# Substitutions in a minibinder against GTP-binding protein Era

The target is GTP-binding protein Era from Rhodospirillales, possibly one domain of it: MAEPRVRTEFWVKAQLRLCDQAMLPAFVRRRGDSDAGVVIVKLDRMNGTSEVFVQARAGDGSRGWVRGSGEGPVLDAEAESYIRRQLSFDPDIWVLELEDPGELYVLDGPLIT

The starting binder is: QSEEQRERYFRRMERAYEEYREEMDEVVDYFDARIDRLERRGRERAVARAEERKRRAIRRIRRRYFEKKGEIEREMEEQ

Predicted starting complex, target first:
């Protein structure tokens, strides 16, 4: 059974509202396709490292996230290189960036390994 | 620390965040509209410059917010 689809723009707006409730600084760094753009979330740990997650689908069709680089936080320059590369391949990608040194942001789905 | 001090601390943090959010929304809206216009005109170098200016503006807003947040946190700890 396929999960319901929410337009990407609406999903991003919902995330920003959740962040506002937690006073978690977040912004849309790059707008992508409003209907179906894939979202990259960059979590800046504010210590020179960041984590990058990309929306993905598991084999059973459920939504989740894959880590874009490394096995944990990476140098910010590495995170930026990854994001720039993804945007060069797919200009419809959204980039949502959060300043989250306290690890308060929770992805809305599981990590897909 | 009294209940009143904790409530005042939270309100000050909320106000700092609201100012950050408002300023960030304005900057993002401004640059996205400008970049969209430049992209429609095929102005690739101008798009790159606008994107860089957007990143700089965002960094300034972010820095200001975290400086303000730090001030509020230190004042609470010193009381």
């Amino acid at each position: 059974m396929a999960e319901p689809r929410v337009r990407t723009e609406f999903w991003v707006k919902a995330q920003l509202r959740l962040c506002d409730q937690a006073m978690l600084p977040a912004f849309v760094r790059r707008r992508g396709d409003s209907d179906a753009g894939v979202v990259i979330v960059k979590l800046d740990r504010m210590n020179g490292t960041s984590e990058v997650f990309v929306q993905a689908r598991a084999g059973d069709g459920s939504r989740g996230w894959v880590r874009g680089s490394g096995e944990g936080p990476v140098l910010d320059a590495e995170a930026e290189s990854y994001i720039r590369r993804q945007l060069s391949f797919d200009p419809d990608i959204w980039v949502l960036e959060l300043e989250d040194p306290g690890e308060l942001y929770v992805l809305d789905g599981p990590l897909i390994t | 620390q009294s209940e009143e001090q904790r409530e005042r601390y939270f309100r000050r943090m909320e106000r700092a965040y609201e100012e950050y959010r408002e300023e960030m929304d304005e900057v993002v809206d401004y640059f996205d509209a400008r970049i969209d216009r430049l992209e429609r005109r095929g102005r690739e170098r101008a798009v790159a410059r606008a994107e860089e200016r957007k990143r700089r503006a965002i960094r300034r807003i972010r820095r200001r917010y975290f400086e303000k947040k730090g001030e509020i946190e230190r004042e609470m700890e010193e009381q």

Every structure and effect described here is a computer prediction, untested by experiment.

## D25E

Q: Binder D25, in helix 1, has no lasting contact with the target. Does the D25E variant hold on more tightly?

A: Seemingly not; its predicted grip loosens, and it cannot be placed reliably on the target. The substitution keeps the charge and only lengthens the side chain, so the contacts offer no explanation. The starting binder remains the working design.

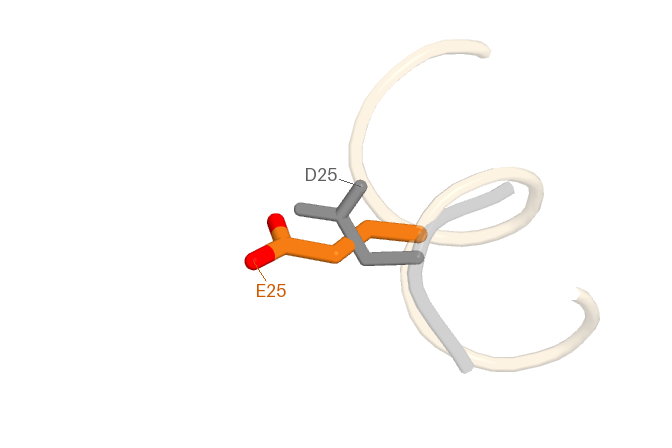
D25E, with no target residue near enough to draw; close-ups show the old side chain in gray, the new in orange and target residues in blue. Each close-up shows one of several predicted models, with close polar atoms joined by dashes; the discussion ignores those that don't recur across predictions.

## Y20H and E51K

Q: Binder Y20 rests on target P25, while E51, in helix 2, grazes target R30. Characterise the effect of Y20H with E51K on binding.

A: Unfavourable: predicted binding suffers, and the pose becomes uncertain. A lysine near target R30 could be repelled, but its effect cannot be separated from that of the smaller ring at position 20. Both are dropped.

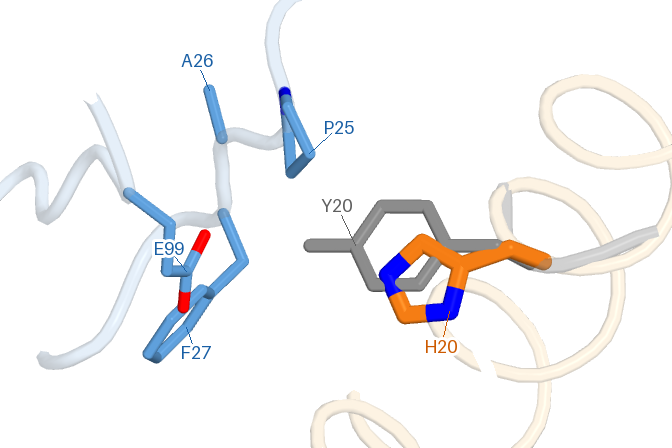
Y20H laid onto the earlier pose, beside target P25, A26, F27 and E99.

## F10Y and F66I

Q: Binder F10 lies against target M23, and F66 against target M46 and E99. Hypothetically, would F10Y with F66I make binding worse or better?

A: Worse, by prediction, with no dependable docking. Isoleucine may fall short of the surface the ring covers, or the added hydroxyl may suit the methionine poorly. Neither is kept.

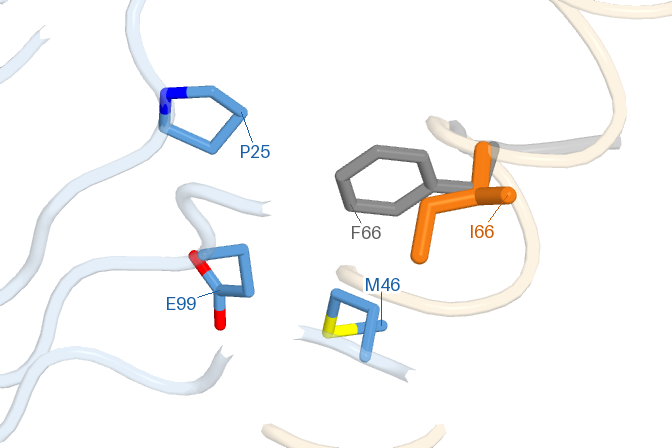
F66I laid onto the earlier pose, near target P25, M46 and E99.

## R21L

Q: Binder R21 forms a salt bridge with target D20 and a hydrogen bond to the backbone of target A26. Does the R21L variant hold on more tightly?

A: Seemingly not; the modelled grip weakens and the placement is doubtful. Leucine has neither a charge nor a side-chain hydrogen-bond donor, so it probably forfeits both interactions. R21 stays.

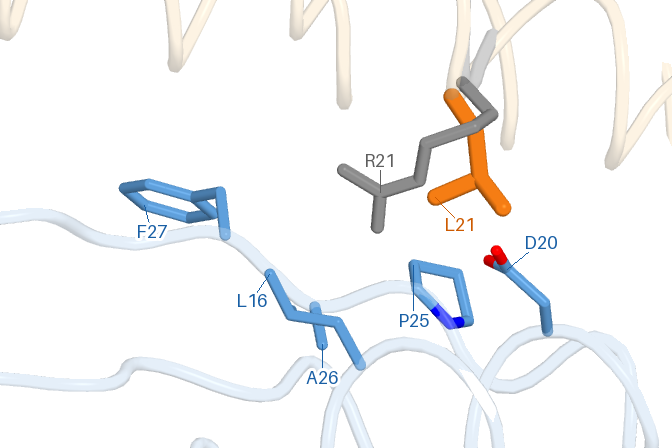
R21L laid onto the earlier pose, among target L16, D20, P25, A26 and F27.

## Y17E and E51K

Q: Binder Y17 nestles against target D20, M23, L24 and P25, hydrogen bonding to D20 and the L24 backbone. Binder E51 skims target R30. Characterise the effect of Y17E with E51K.

A: Unfavourable: computed binding suffers, and no clear pose emerges. Glutamate would replace a broad ring with a negative charge beside target D20, a plausible cost, though E51K may contribute. The pair is discarded.

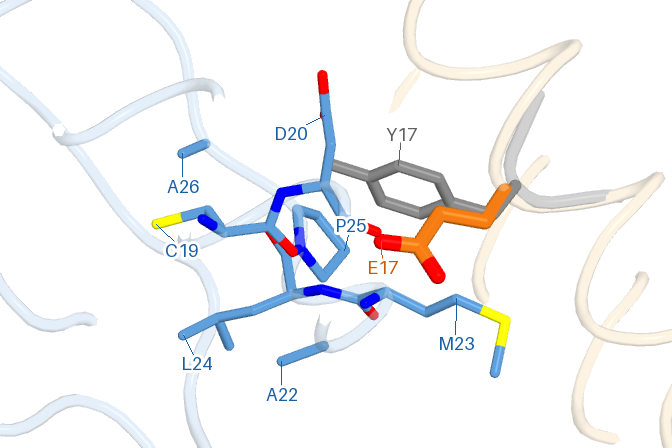
Y17E laid onto the earlier pose, facing target D20, M23, L24 and P25.

## E14Q

Q: Binder E14 only brushes target M23. Hypothetically, would E14Q make binding worse or better?

A: Better, in the prediction. Q14 settles against target M23, and binder R21 adds packing against target D20. A neutral amide probably lies more comfortably on methionine than a charged carboxylate does. E14Q enters the working design.

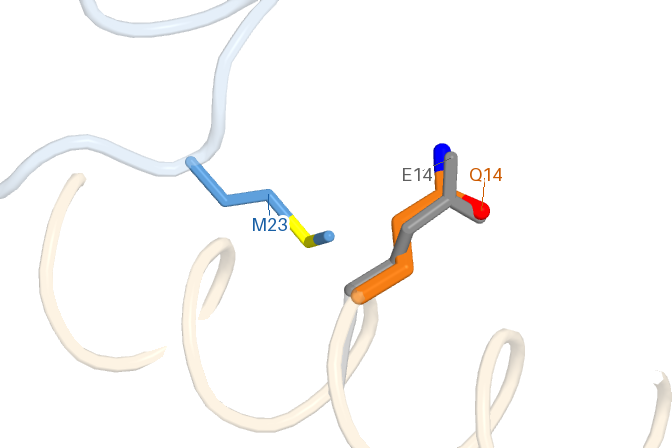
E14Q next to target M23.

## F10M and K54M

Q: Binder F10 now only grazes target M23, while K54 hydrogen bonds to the backbone of target V28 and R29. Does the variant with F10M and K54M hold on more tightly?

A: Seemingly not; its predicted hold slackens and its position is unresolved. Methionine cannot donate the lysine's hydrogen bonds, but losing the ring at position 10 may also matter. Neither is carried forward.

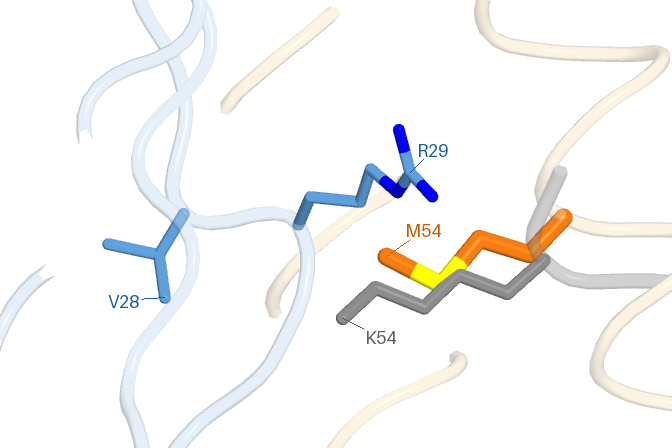
K54M beside target V28 and R29.

## F66V

Q: Binder F66 sits against target P25, M46 and E99. Characterise the effect of F66V on binding.

A: Strongly unfavourable: predicted binding suffers badly, with no trustworthy pose. Valine is hydrophobic but short, and probably cannot span this patch. The earlier variant containing F66I fits that reading. F66 is retained.

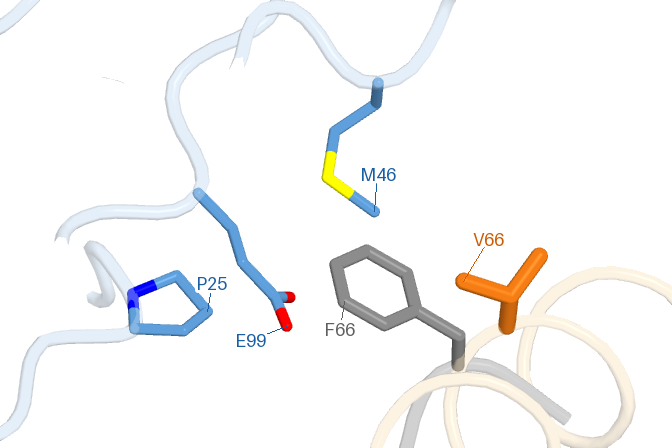
F66V near target P25, M46 and E99.

## R21A and R62N

Q: Binder R21 pairs with target D20 and hydrogen bonds to the A26 backbone. Binder R62 forms salt bridges with target E97 and E99. Hypothetically, would R21A with R62N make binding worse or better?

A: Much worse, as modelled, and the docking is unreliable. Short, neutral side chains likely leave both acidic sites without a partner, although the loss cannot be divided between them. Both arginines stay.

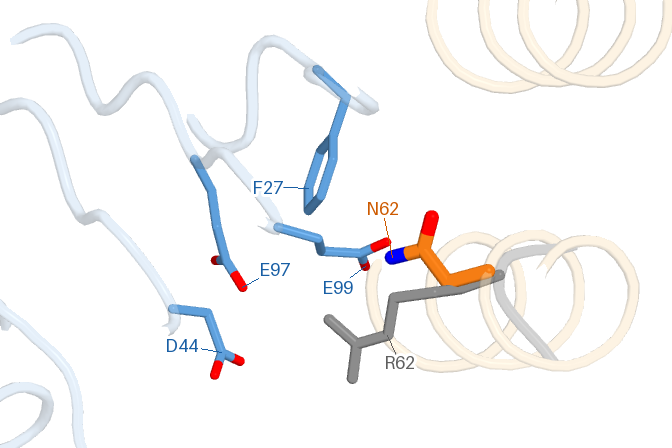
R62N laid onto the earlier pose, near target F27, D44, E97 and E99.

## I58L

Q: Binder I58 leans on target F27. Does the I58L variant hold on more tightly?

A: Seemingly not; the computed grip loosens. L58 still meets target F27, and binder F66 gains target P101. However, binder R55 presses against the like-charged target R29, Y17 loses its contacts with target L24, and Y20 loses a hydrogen bond to the target's A26 backbone. The different branching may nudge the whole fit. I58 stays.

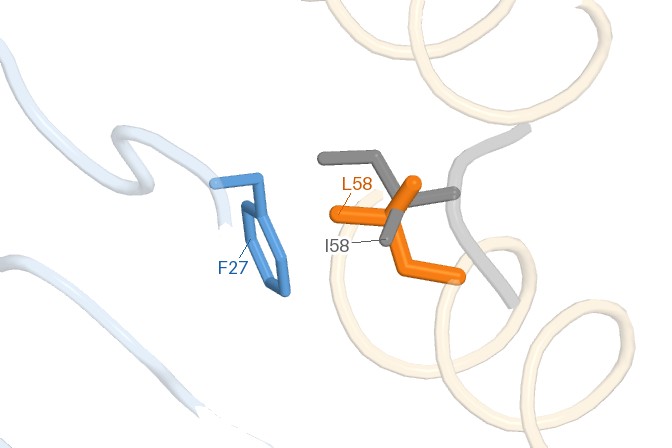
I58L against target F27.

## R21H

Q: Binder R21 packs and pairs with target D20 and reaches the backbone of target A26. Characterise the effect of R21H on binding.

A: Strongly unfavourable: modelled binding falls sharply, and the placement is unclear. Histidine can hydrogen bond, but it is shorter and mostly uncharged. Together with R21L, this suggests that the site needs arginine's reach and charge. The working design is unchanged.

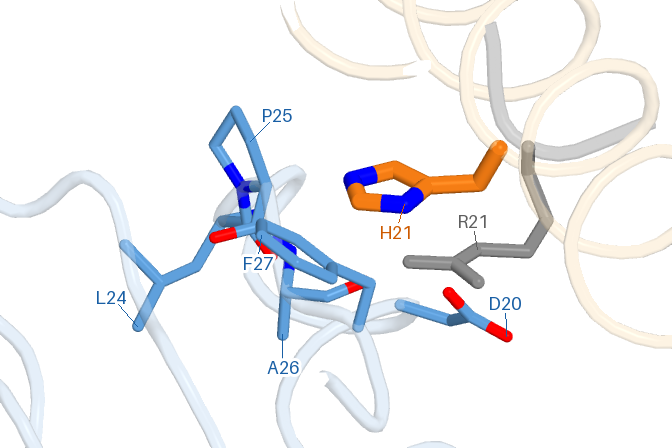
R21H laid onto the earlier pose, near target D20, P25, A26 and F27.

## Y20F

Q: Binder Y20 rests on target P25 and, in the working design, hydrogen bonds to the backbone of target A26. Hypothetically, would Y20F make binding worse or better?

A: Worse, by prediction, with no settled pose. Only the hydroxyl is removed, which suggests that this position benefits from a polar group on its ring. The substitution is dropped.

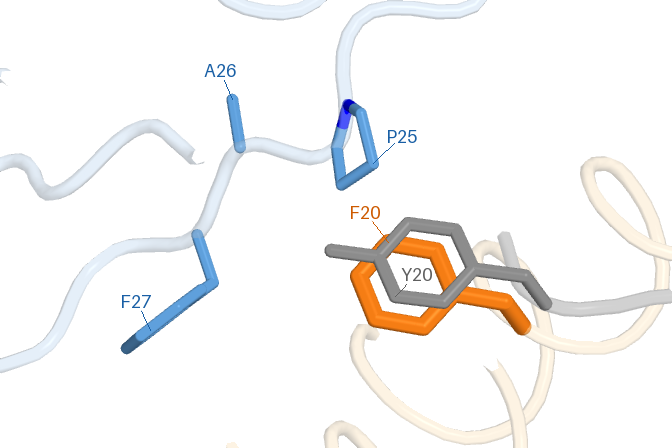
Y20F beside target P25, A26 and F27.

## V28F and E51D

Q: Binder V28 just reaches the target's own V28, and binder E51 grazes target R30. Does the variant with V28F and E51D hold on more tightly?

A: Seemingly yes; the predicted grip tightens. F28 lies against target F27 and R29, while D51 makes no lasting contact. The pose shifts: binder Y20 gives up the target's A26 backbone, packs against F27 and E99, and hydrogen bonds to E99. Binder K54 loses its bond to the target's R29 backbone, and I58 leaves target F27.

The larger ring plausibly covers surface that valine cannot reach, but neither substitution is tested alone. Both join the working design.

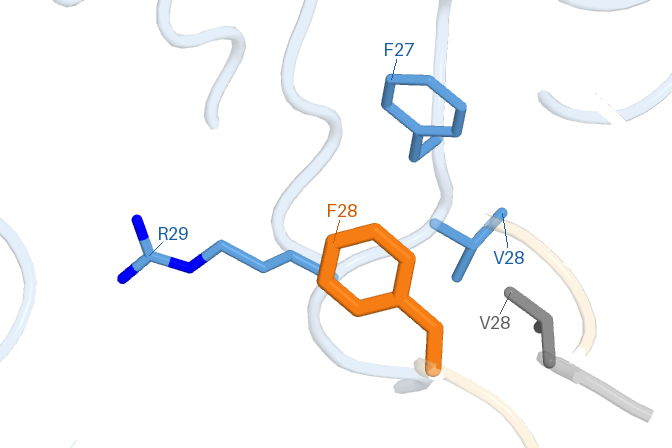
V28F beside target F27, V28 and R29.

## Y17N and Y20R

Q: Binder Y17 covers target D20 and M23 to P25, hydrogen bonding to D20 and the L24 backbone. Binder Y20 touches target P25 and F27 and bonds to E99. Characterise the effect of Y17N with Y20R.

A: Strongly unfavourable: predicted binding suffers greatly, and the binder finds no convincing position. Arginine could in principle pair with target E99, but removing both rings probably costs too much packing around P25. Neither is adopted.

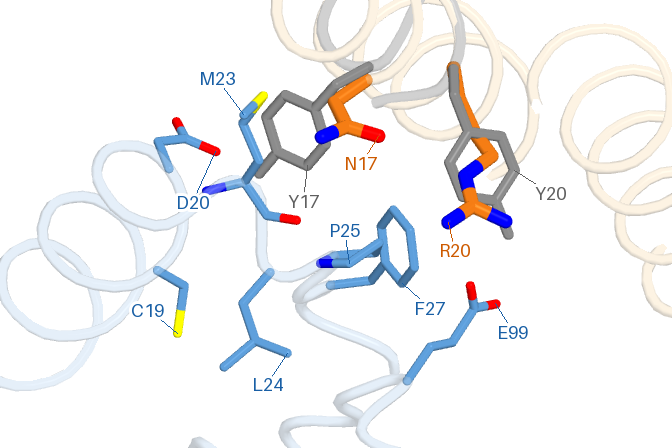
Y17N and Y20R laid onto the earlier pose, near target D20, M23, L24, P25, F27 and E99.

## F10E

Q: Binder F10 lies against target M23 in the working design. Hypothetically, would F10E make binding worse or better?

A: Far worse, in the model. E10 has no stable target contact, and binder Y17 loses both its packing and its backbone hydrogen bond with target L24. A carboxylate suits methionine poorly, and losing the ring may unsettle this end of the interface. F10 stays.

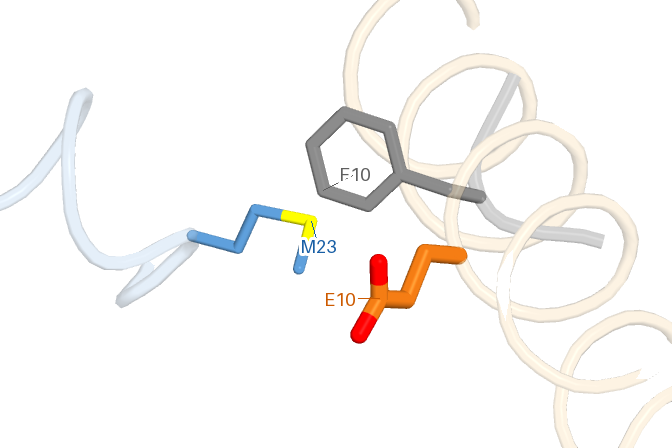
F10E near target M23.

## R21N and R62Q

Q: Binder R21 pairs with target D20, while R62 rests on target M46 and pairs with E99. Does the variant with R21N and R62Q hold on more tightly?

A: Seemingly not; its computed grip is far looser and its pose uncertain. Amides can hydrogen bond but cannot form salt bridges, so polarity alone appears insufficient at one or both sites. The arginines remain.

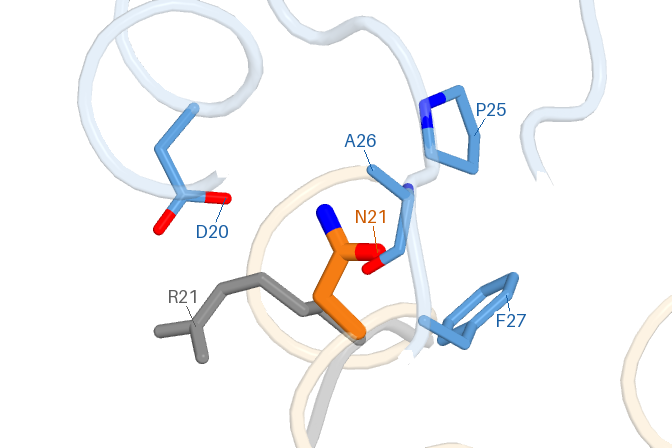
R21N laid onto the earlier pose, near target D20, P25, A26 and F27.

## Y20D

Q: Binder Y20 packs against target P25, F27 and E99, with a hydrogen bond to E99. Characterise the effect of Y20D on binding.

A: Strongly unfavourable: predicted binding drops steeply, with no reliable placement. Aspartate gives up the ring and brings a negative charge towards target E99, probably trading attraction for repulsion. It is not kept.

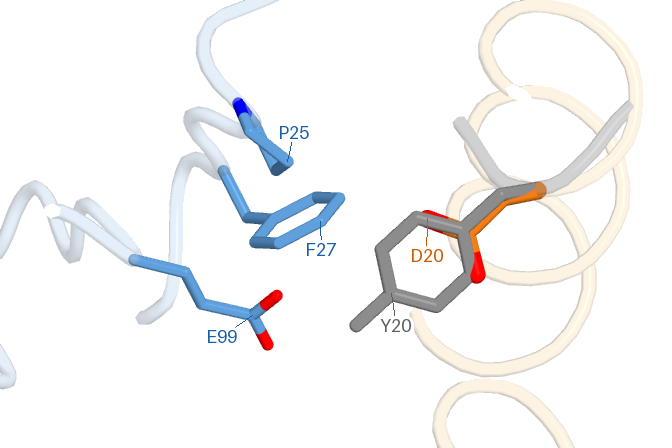
Y20D laid onto the earlier pose, facing target P25, F27 and E99.

## Y17F and Y20H

Q: Binder Y17 covers target D20 and M23 to P25, bonding to D20 and the L24 backbone. Binder Y20 touches target P25, F27 and E99, bonding to E99. Hypothetically, would Y17F with Y20H make binding worse or better?

A: Much better, by prediction, and both are kept. F17 preserves the packing without the hydrogen bonds, suggesting that the ring is what counts. H20 leaves target F27 but keeps P25 and the bond to E99. Binder D32 and E39 gain salt bridges with target R29 and R84 respectively, although binder K54 now lies near the like-charged R29.

Neither substitution can take the credit alone. Y20H fares worse earlier, alongside E51K and before the pose shifts, so its value may depend on its surroundings.

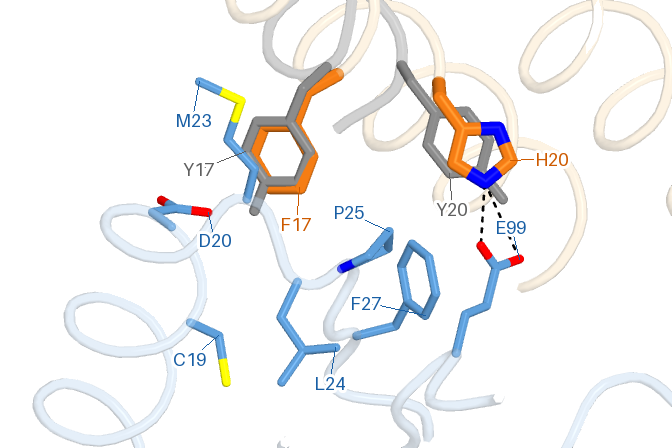
Y17F and Y20H among target D20, M23, L24, P25, F27 and E99.

## The final design

The best design carries E14Q, Y17F, Y20H, V28F and E51D. It is predicted to bind far better than the starting binder, with a confidently modelled interface.

Its sequence is: QSEEQRERYFRRMQRAFEEHREEMDEVFDYFDARIDRLERRGRERAVARADERKRRAIRRIRRRYFEKKGEIEREMEEQ

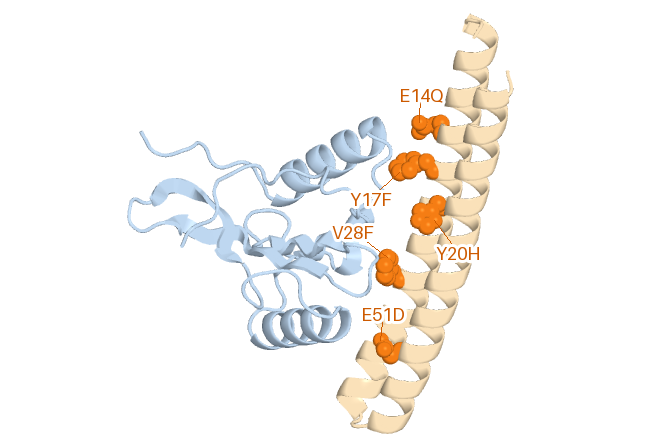
The final complex, with the target pale blue, the binder pale orange and the side chains that differ from the start as orange spheres.

## What this target wants

The predictions favour hydrophobic cover for the target's M23 to F27 stretch. Binder M13 meets M23, F17 spans D20 and M23 to P25, and M24 and F28 meet F27. Binder position 20 appears to need a ring that can also hydrogen bond, in the final pose to target E99. Phenylalanine is favoured at binder 66, against target M46, and at 10, although F10 is not among the final contacts. Neutral glutamine is preferred to glutamate at binder 14.

Around this core, the predictions favour complementary charges. Binder R21 pairs with target D20, and R62 with target D44 and E99. The evidence is firmer for R21, since R62 is only ever changed alongside it. Binder D32, E39 and R55 also pair with target R29, R84 and D76 respectively, but these positions are never varied.

The predictions disfavour acidic residues at binder 10 and 20, and probably 17, as well as short side chains at 66 and neutral replacements for R21. Even conservative substitutions such as D25E and I58L lower predicted binding, so chemical similarity is no guarantee of a similar fit.